Designing a nanobody against a viral head decoration protein

The target is the head decoration protein: MALYEKVTLDSNGLIGGPEIALLTKNVELTAAKEMKRGTLLTTTSGKVAATAKAGVADCILAEDTDSKAKVATVYISGRFNREKLIVAAGDTVDAHEEELRDKNIYLTKLK

The starting nanobody, numbered sequentially along its chain, is: EVQLVESGGGLVQPGGSLRLSCAASGFTLSEYSMSWVRQAPGKGLEWIGRIGFSGSTNYNPSLKSLVTISRDNSKNTLYLQMNSLRAEDTATYYCARNPPGSFDDDDHFFDYWGQGTTVTVSS

Here is the predicted structure of the unmutated complex.
């Protein structure tokens, strides 16, 4: 229980707590786009892109991408503050909560 | 509160150059994608270009040779440089902030706008 390190390199408050293992992987981007850490992503044919409004999110962008990036680091599990997640314009984070939970990605509120 | 205030408009002769400024307050300019948009008298809105939070730029292809977007993060200020101005460039010019979820370059979403600054190109 008290095995977690208290030092977190979370510059924007995305990480919601240590209760779920914070696992990452590197994946190819479908297209180079600027995206901020915390963007919901959808995997299609082994590549990821920002989740469309009607899309199904399955991971979270771990680090900002620039307009030339071909590979991104993504979280594939963990607990995250819903207020720091980024969705497409006109979409909501709550619409994606159940599908993220199916992928061991759990949402909480920022304290 | 978020505010965007454009300045630098005025009367300019054809072939001339002008630099517009957009002073941002209430947020850090470099954390957002920012756009310039214009509206000629009696016309609809025309997107000019965007500078992303990483500093990369993307322009309306029809205006690409005439305009340059830049920013000065120490002044929290966005700029639009316009060159070789023509009578058809007469318009009100606005800066606008793109919300974080604006991923599609063909769809332009803006959550805050300035009041605009007017450029008149006339001999």
């Amino acid at each position: 229980m008290a095995l977690y390190e208290k030092v977190t390199l979370d510059s924007n408050g995305l990480i919601g707590g240590p209760e779920i293992a914070l696992l990452t992987k590197n994946v190819e981007l479908t297209a180079a786009k600027e995206m901020k850490r915390g963007t919901l992503l959808t995997t299609t044919s082994g590549k990821v892109a920002a989740t469309a409004k009607a899309g199904v999110a399955d991971c979270i962008l771990a680090e900002d991408t620039d307009s030339k990036a071909k590979v991104a680091t993504v979280y594939i599990s963990g607990r995250f503050n819903r207020e720091k997640l980024i969705v497409a314009a006109g979409d909501t984070v709550d619409a994606h909560e159940e599908e993220l939970r199916d992928k061991n990605i759990y949402l909480t509120k920022l304290k | 509160e978020v505010q965007l205030v454009e300045s630098g408009g005025g009367l300019v002769q054809p072939g001339g150059s002008l630099r517009l400024s957009c002073a941002a307050s209430g947020f850090t300019l470099s954390e957002y994608s920012m756009s310039w948009v214009r509206q000629a008298p009696g016309k609809g809105l025309e997107w000019i270009g965007r500078i992303g939070f990483s500093g990369s730029t993307n322009y309306n292809p029809s205006l690409k040779s005439l305009v340059t977007i830049s920013r000065d993060n120490s002044k929290n200020t966005l700029y639009l440089q316009m060159n070789s101005l023509r009578a058809e460039d007469t318009a009100t010019y606005y800066c606008a902030r793109n919300p974080p979820g604006s991923f599609d370059d063909d769809d332009h979403f803006f959550d805050y706008w300035g009041q605009g600054t007017t450029v008149t190109v006339s001999s």

All structures and outcomes here are computed rather than measured, and real binding may differ.

The first candidate carries p.Ser54Asn/p.Gly101Leu, in the binder's CDR2 and CDR3 loops. The starting design cannot be placed reliably on the target, so neither original residue has assignable contacts. True or false: this candidate binds less well than the start.

Prediction: True, it binds less well. Its placement is also uncertain, so contacts offer no explanation, and neither mutation can be blamed alone. The starting sequence remains the working design.

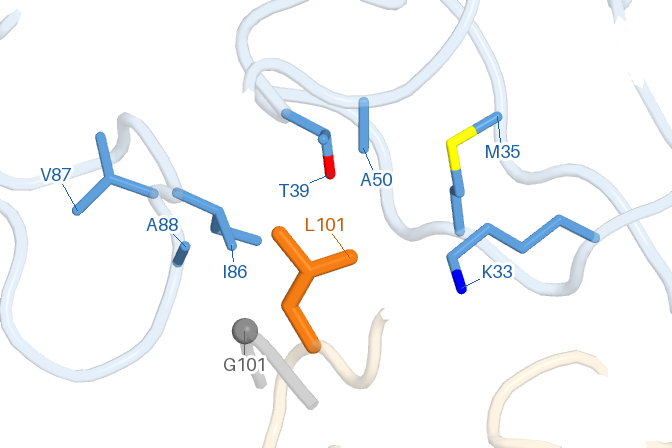
The p.Gly101Leu site is shown with target residues including Met35, Ile86 and Val87, with the old side chain gray, the new one orange and the target blue. The close-ups each come from a single predicted structure, whose polar contacts are dashed; a bond that most other predictions lack is treated as absent in the text.

The next candidate changes the same CDR2 serine on its own, with p.Ser54Lys. Is binding increased, decreased or unchanged?

Prediction: Increased. The binder now settles into a credible pose, where Lys54 makes a backbone hydrogen bond to target Glu34, rests against Glu34, Asp64 and Asp66, and forms a salt bridge with Asp64. A positive side chain probably suits this acidic patch. The mutation is kept.

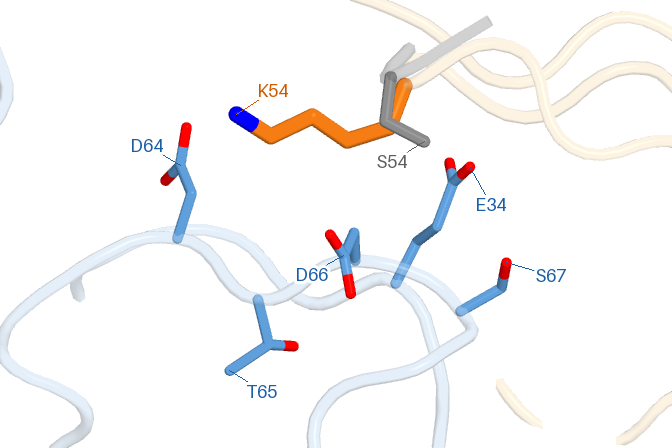
The p.Ser54Lys site is shown with target Glu34, Asp64 and Asp66.

Next door, binder Phe53 lies against target Glu34, Met35 and Lys36 and makes a backbone hydrogen bond to Glu34. Does p.Phe53Arg compromise recognition of the target?

Prediction: Yes, severely. The binder no longer has a dependable placement. The ring likely supplies a flat, nonpolar surface for this target loop, whereas arginine would bring a positive charge near Lys36. Phe53 stays.

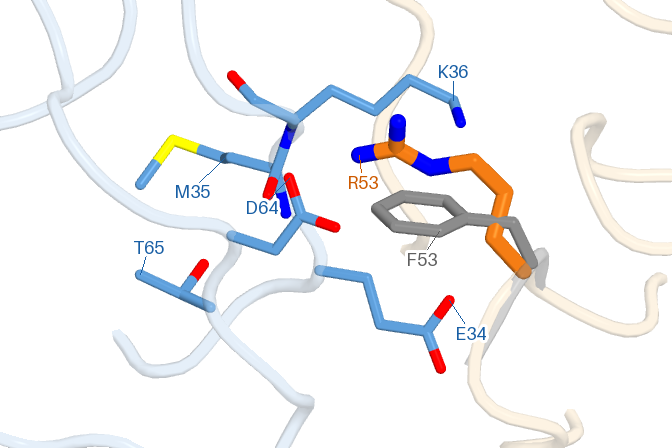
The p.Phe53Arg variant is laid onto the earlier pose, beside target Glu34, Met35 and Lys36.

In CDR3, binder Pro100 touches target Ile86. Would p.Pro100Tyr make a stronger or a weaker binder?

Prediction: Stronger, it seems. Tyr100 reaches both Ile86 and Lys36 of the target, and its ring plausibly covers their hydrocarbon portions better than proline can. The gain comes even though binder Lys54 stops packing against target Asp64 and binder Gly101 loses a backbone hydrogen bond with target Ala89. Tyr100 joins the working design.

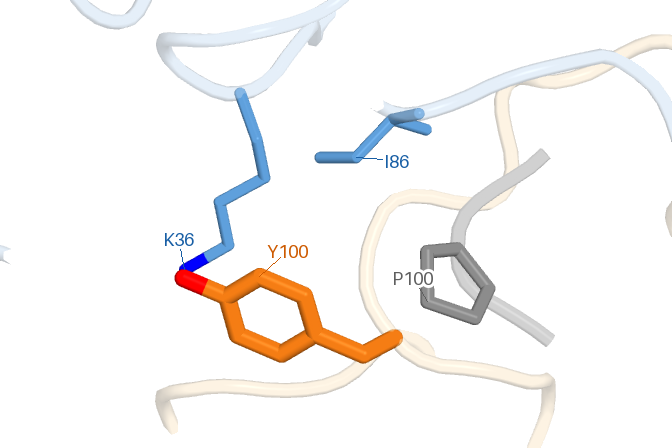
The p.Pro100Tyr site is shown with target Lys36 and Ile86.

Further along CDR3, Asp106 rests against target Ala89. True or false: with p.Asp106Glu, the nanobody no longer binds as well as the working design.

Prediction: False; it binds about as well. Glu106 keeps the negative charge but makes no lasting contact with the target, which suggests that the aspartate's touch on Ala89 contributes little. The working design retains Asp106.

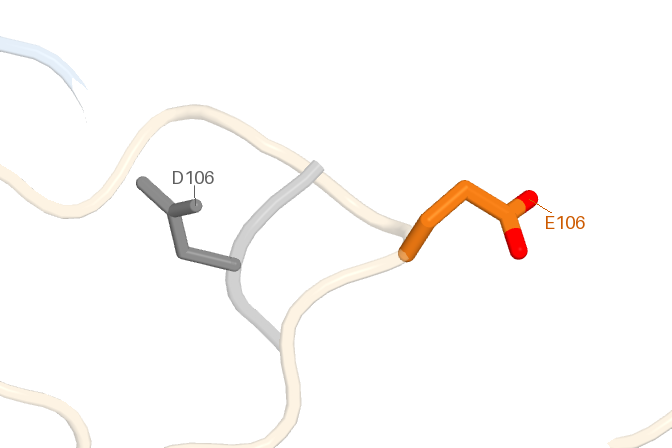
The p.Asp106Glu site is shown with the old binder laid onto the new pose and no target residue near enough to draw.

Binder Gly101, also in CDR3, only grazes target Lys36 and Ile86. How would you classify binding after p.Gly101Tyr: increased, decreased or unchanged?

Prediction: Greatly decreased. No trustworthy pose emerges. The loop may have little room for a side chain here, or may need a backbone shape that glycine adopts most easily. Gly101 stays.

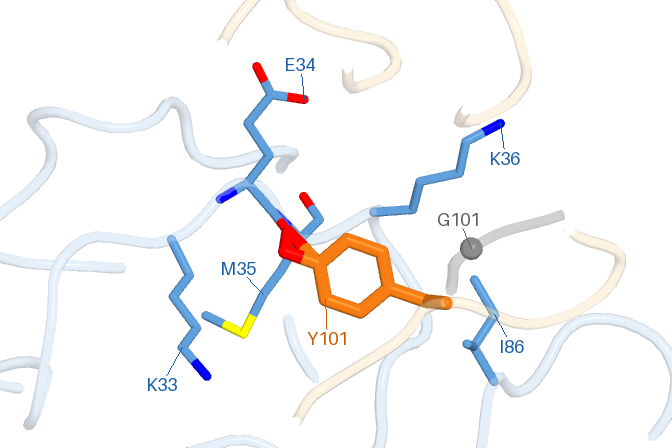
The p.Gly101Tyr site is shown with target residues including Met35, Lys36 and Ile86.

Two CDR3 mutations come together in p.Phe103Tyr/p.Phe109Asp. Binder Phe103 sits against target Thr39 and Ala50, both in strands, and the loop residues Val87 and Ala88, while binder Phe109 touches target Ala89. Does the pair compromise recognition?

Prediction: No, recognition improves. Tyr103 keeps the old contacts, adds target Lys33, Met35 and Ile86, and hydrogen bonds to the backbone of Thr51 and Ala88. Binder Asp109 hardly reaches Ala89. A hydroxyl that finds backbone partners is an appealing explanation, but neither mutation is tested alone, so the credit cannot be divided. Both are carried forward.

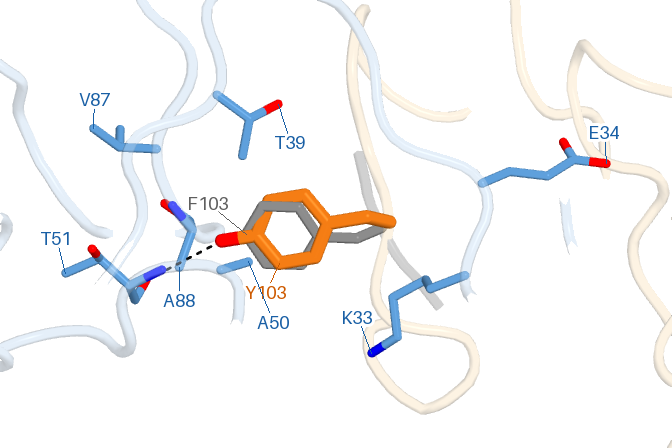
The p.Phe103Tyr site is shown with target residues including Thr39, Ala50, Thr51 and Ala88.

Back in CDR2, Lys54 now lies against target Glu34 and Asp66, with its backbone hydrogen bond to Glu34. Would p.Lys54Thr give a stronger or a weaker candidate?

Prediction: Weaker, it seems. Thr54 preserves those contacts and adds a hydrogen bond to Glu34, and binder Tyr103 gains a backbone bond to target Lys33. However, backbone hydrogen bonds disappear from binder Glu31 to target Lys36, and from binder Gly55 and Ser56 to target Glu34. Losing these, along with the positive charge, probably outweighs the gains. Lys54 stays.

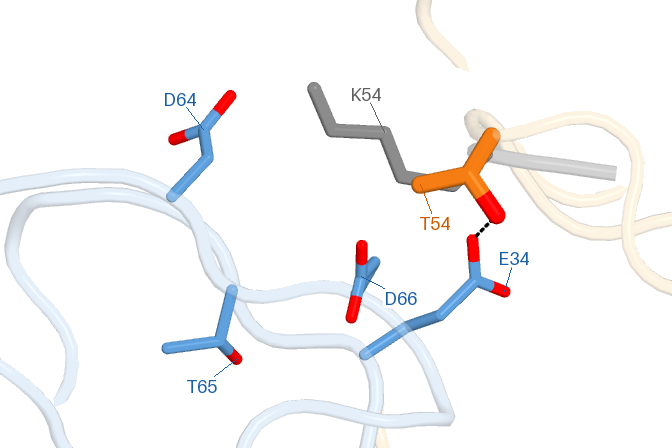
The p.Lys54Thr site is shown with target Glu34, Asp64, Thr65 and Asp66.

Binder Tyr100 spans target Lys36 and Ile86. True or false: with p.Tyr100Arg, binding falls below that of the working design.

Prediction: True, and by a wide margin. Arg100 gives up the ring's packing and puts its positive charge close to that of target Lys36, while binder Tyr103 loses touch with target Lys33. Repulsion likely compounds the loss of packing. The mutation is dropped.

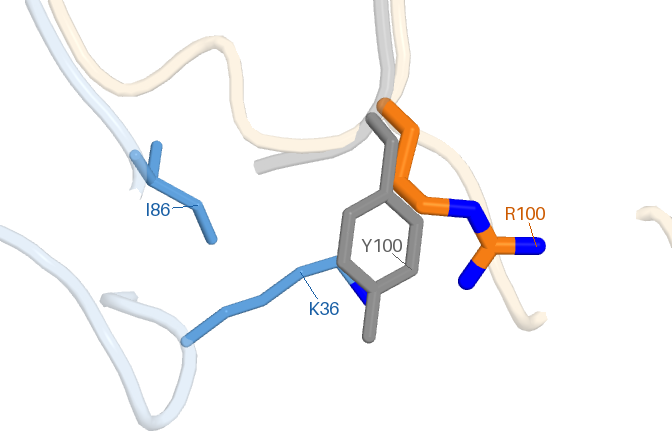
The p.Tyr100Arg site is shown with target Lys36 and Ile86.

With p.Tyr100Val, a small nonpolar side chain replaces the same ring between target Lys36 and Ile86. Is binding increased, decreased or unchanged?

Prediction: Decreased. Val100 touches Ile86 but not Lys36. Elsewhere, binder Lys54 gains contact with target Asp64 and Thr65, and binder Phe53 loses Asp64. Binder Tyr103 trades target Lys33 for Glu34 and loses its bond to Thr51. Valine seems too short to do the ring's job, though it avoids arginine's charge conflict. Tyr100 stays.

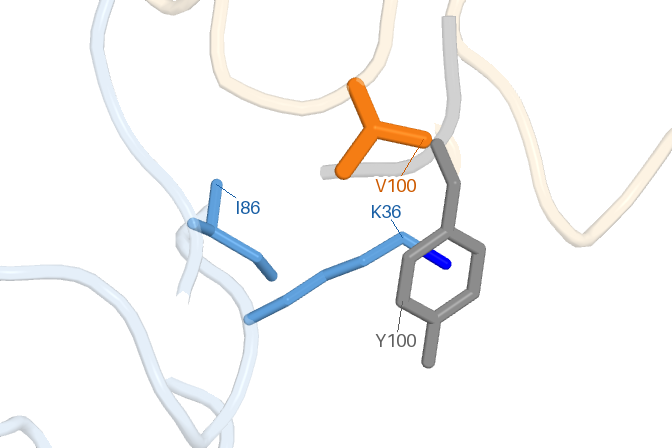
The p.Tyr100Val site is shown with target Lys36 and Ile86.

The preceding CDR3 residue, Pro99, has no consistent contact with the target. Does p.Pro99Arg compromise recognition?

Prediction: No, recognition improves. Arg99 hydrogen bonds to the backbone of target Val87 and lies against Ala89, which binder Asp107 now touches too. Arginine's length and hydrogen bond donors probably let it engage a loop that proline cannot. Arg99 enters the working design.

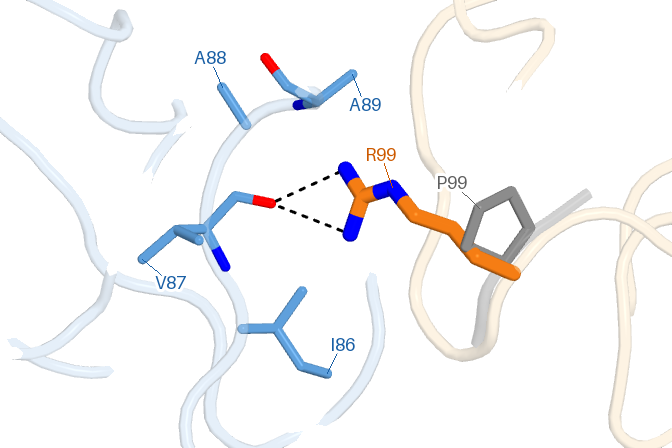
The p.Pro99Arg site is shown with target Ile86, Val87, Ala88 and Ala89.

The candidate p.Lys54Thr/p.Arg99Thr alters two binder loops, replacing the lysine beside target Glu34 and Asp66 and the arginine beside target Val87 and Ala89. Would it be a stronger or a weaker binder?

Prediction: Much weaker, it seems. The nanobody can no longer be placed with any certainty. Thr54 was already unfavorable alone, and removing Arg99 may loosen another anchor, though this candidate cannot separate the effects. Neither mutation is kept.

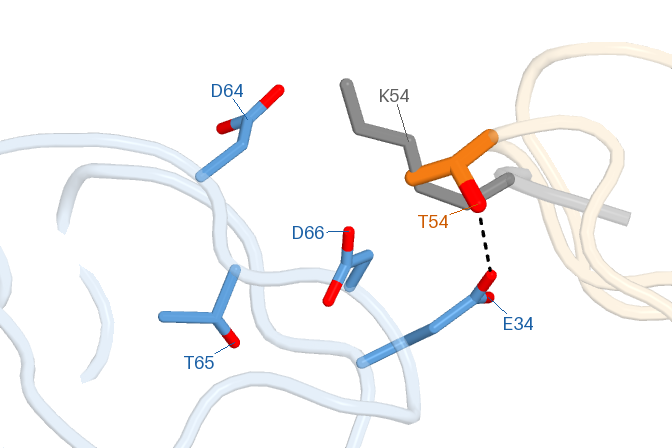
The p.Lys54Thr site of this pair is shown with target Glu34, Asp64, Thr65 and Asp66.

The mutation p.Gly101Arg returns to the binder glycine that just brushes target Lys36 and Ile86. True or false: this candidate binds less well than the working design.

Prediction: True, far less well. Arg101 makes a backbone hydrogen bond to target Lys36 and meets Ile86 and Ala89. Binder Ser102 also reaches Lys36, and binder Asp105 forms a salt bridge with target Lys33. Yet binder Arg99 loses its bond to target Val87, and binder Tyr103 loses both its bond to Thr51 and its packing on Val87. A bulky residue here apparently disturbs more valuable contacts than it creates. Gly101 stays.

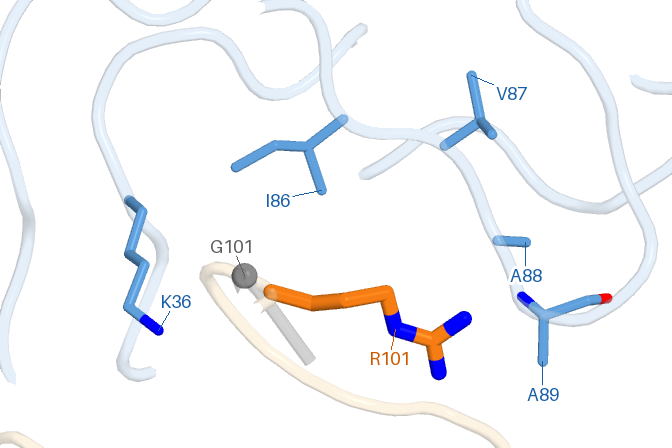
The p.Gly101Arg site is shown with target residues including Lys36, Ile86 and Ala89.

With p.Tyr100Pro, the binder's original proline replaces the ring resting on target Lys36 and Ile86. Is binding increased, decreased or unchanged?

Prediction: Sharply decreased. Pro100 keeps Ile86 but lets go of Lys36. Binder Tyr103 loses its packing on target Lys33 and Val87 and its bond to Thr51, instead touching Glu34 and bonding to the Lys36 backbone, while binder Lys54 regains target Asp64. As with valine, the shifts suggest that Tyr100 also helps seat Tyr103. The reversal is discarded.

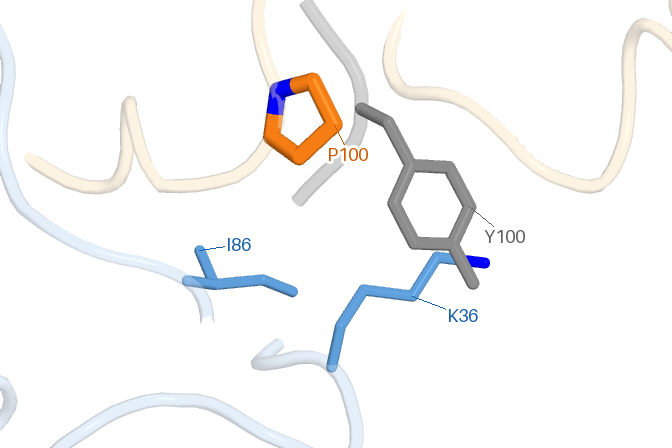
The p.Tyr100Pro site is shown with target Lys36 and Ile86.

Binder Arg99 bonds to the backbone of target Val87 and leans on Ala89. Does p.Arg99Ile, which introduces a branched nonpolar side chain, compromise recognition?

Prediction: Yes, badly. Ile99 scarcely meets Ala89, and its side chain cannot donate a hydrogen bond. At target Lys33, binder Tyr103 exchanges packing for a backbone hydrogen bond, and binder Asp104 loses its salt bridge. Nonpolar bulk appears to be a poor substitute for arginine's polar reach. Arg99 stays.

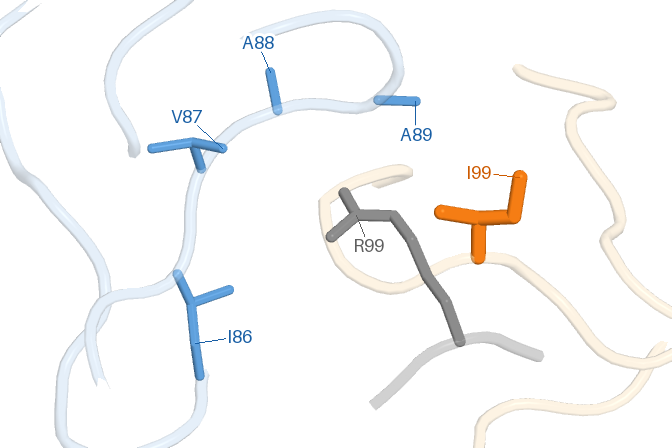
The p.Arg99Ile site is shown with target Ile86, Val87, Ala88 and Ala89.

The mutation p.Arg99Ala trims that same side chain, the partner of target Val87 and Ala89, to a methyl group. Would this candidate be stronger or weaker?

Prediction: Far weaker, it seems. Ala99 has no persistent target contact, and binder Asp107 comes away from target Ala89, although binder Lys54 picks up target Asp64. Since proline, isoleucine and alanine all trail arginine, its bond to the target backbone is probably important. The mutation is not kept.

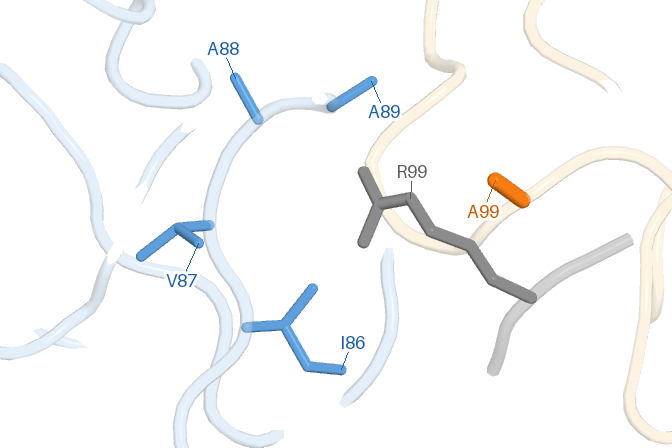
The p.Arg99Ala site is shown with target Ile86, Val87, Ala88 and Ala89.

The best design overall carries p.Ser54Lys/p.Pro99Arg/p.Pro100Tyr/p.Phe103Tyr/p.Phe109Asp. It is predicted to bind far better than the start, and its interface is modelled with confidence.

Its sequence is: EVQLVESGGGLVQPGGSLRLSCAASGFTLSEYSMSWVRQAPGKGLEWIGRIGFKGSTNYNPSLKSLVTISRDNSKNTLYLQMNSLRAEDTATYYCARNRYGSYDDDDHDFDYWGQGTTVTVSS

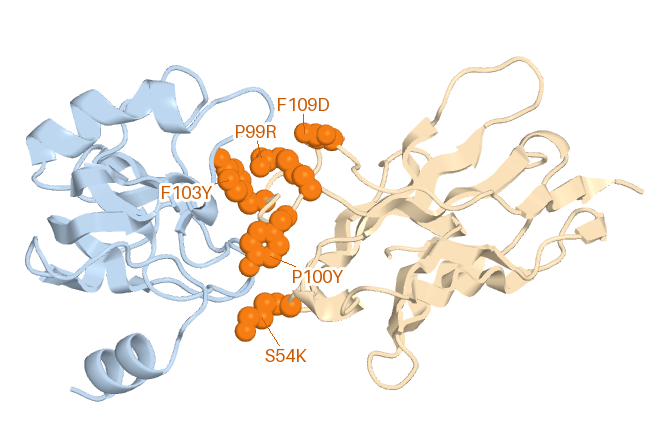
The whole final complex is shown with the target pale blue, the binder pale orange and the side chains that differ from the start as orange spheres.

The predictions favor a binder that holds the target's Lys33 to Lys36 loop and its Ile86 to Ala89 loop together. In CDR2, they favor an aromatic Phe53 against target Glu34, Met35, Lys36 and Asp64, and a long, positive Lys54 beside the acidic Glu34 and Asp66. Backbone hydrogen bonds from binder residues 53 to 56 converge on target Glu34, while Glu31 in CDR1 bonds to target Lys36.

In CDR3, the predictions favor a long hydrogen bond donor, Arg99, for the backbone of target Val87, and an uncharged ring, Tyr100, across target Lys36 and Ile86. Binder Tyr103, introduced together with Asp109, sets its ring among target Lys33, Met35, Thr39, Ala50 and Val87 and bonds to the backbone of Thr51 and Ala88. Binder Asp104 pairs with target Lys33 and binder Asp107 touches target Ala89, while position 106 tolerates either acidic residue.

The predictions argue against arginine at binder positions 53 and 100, near target Lys36, against the shorter side chains tried at 54, 99 and 100, and against bulk in place of Gly101. New contacts are not expected to help when they come at the cost of the hydrogen bonds and ring packing already holding the loops in place.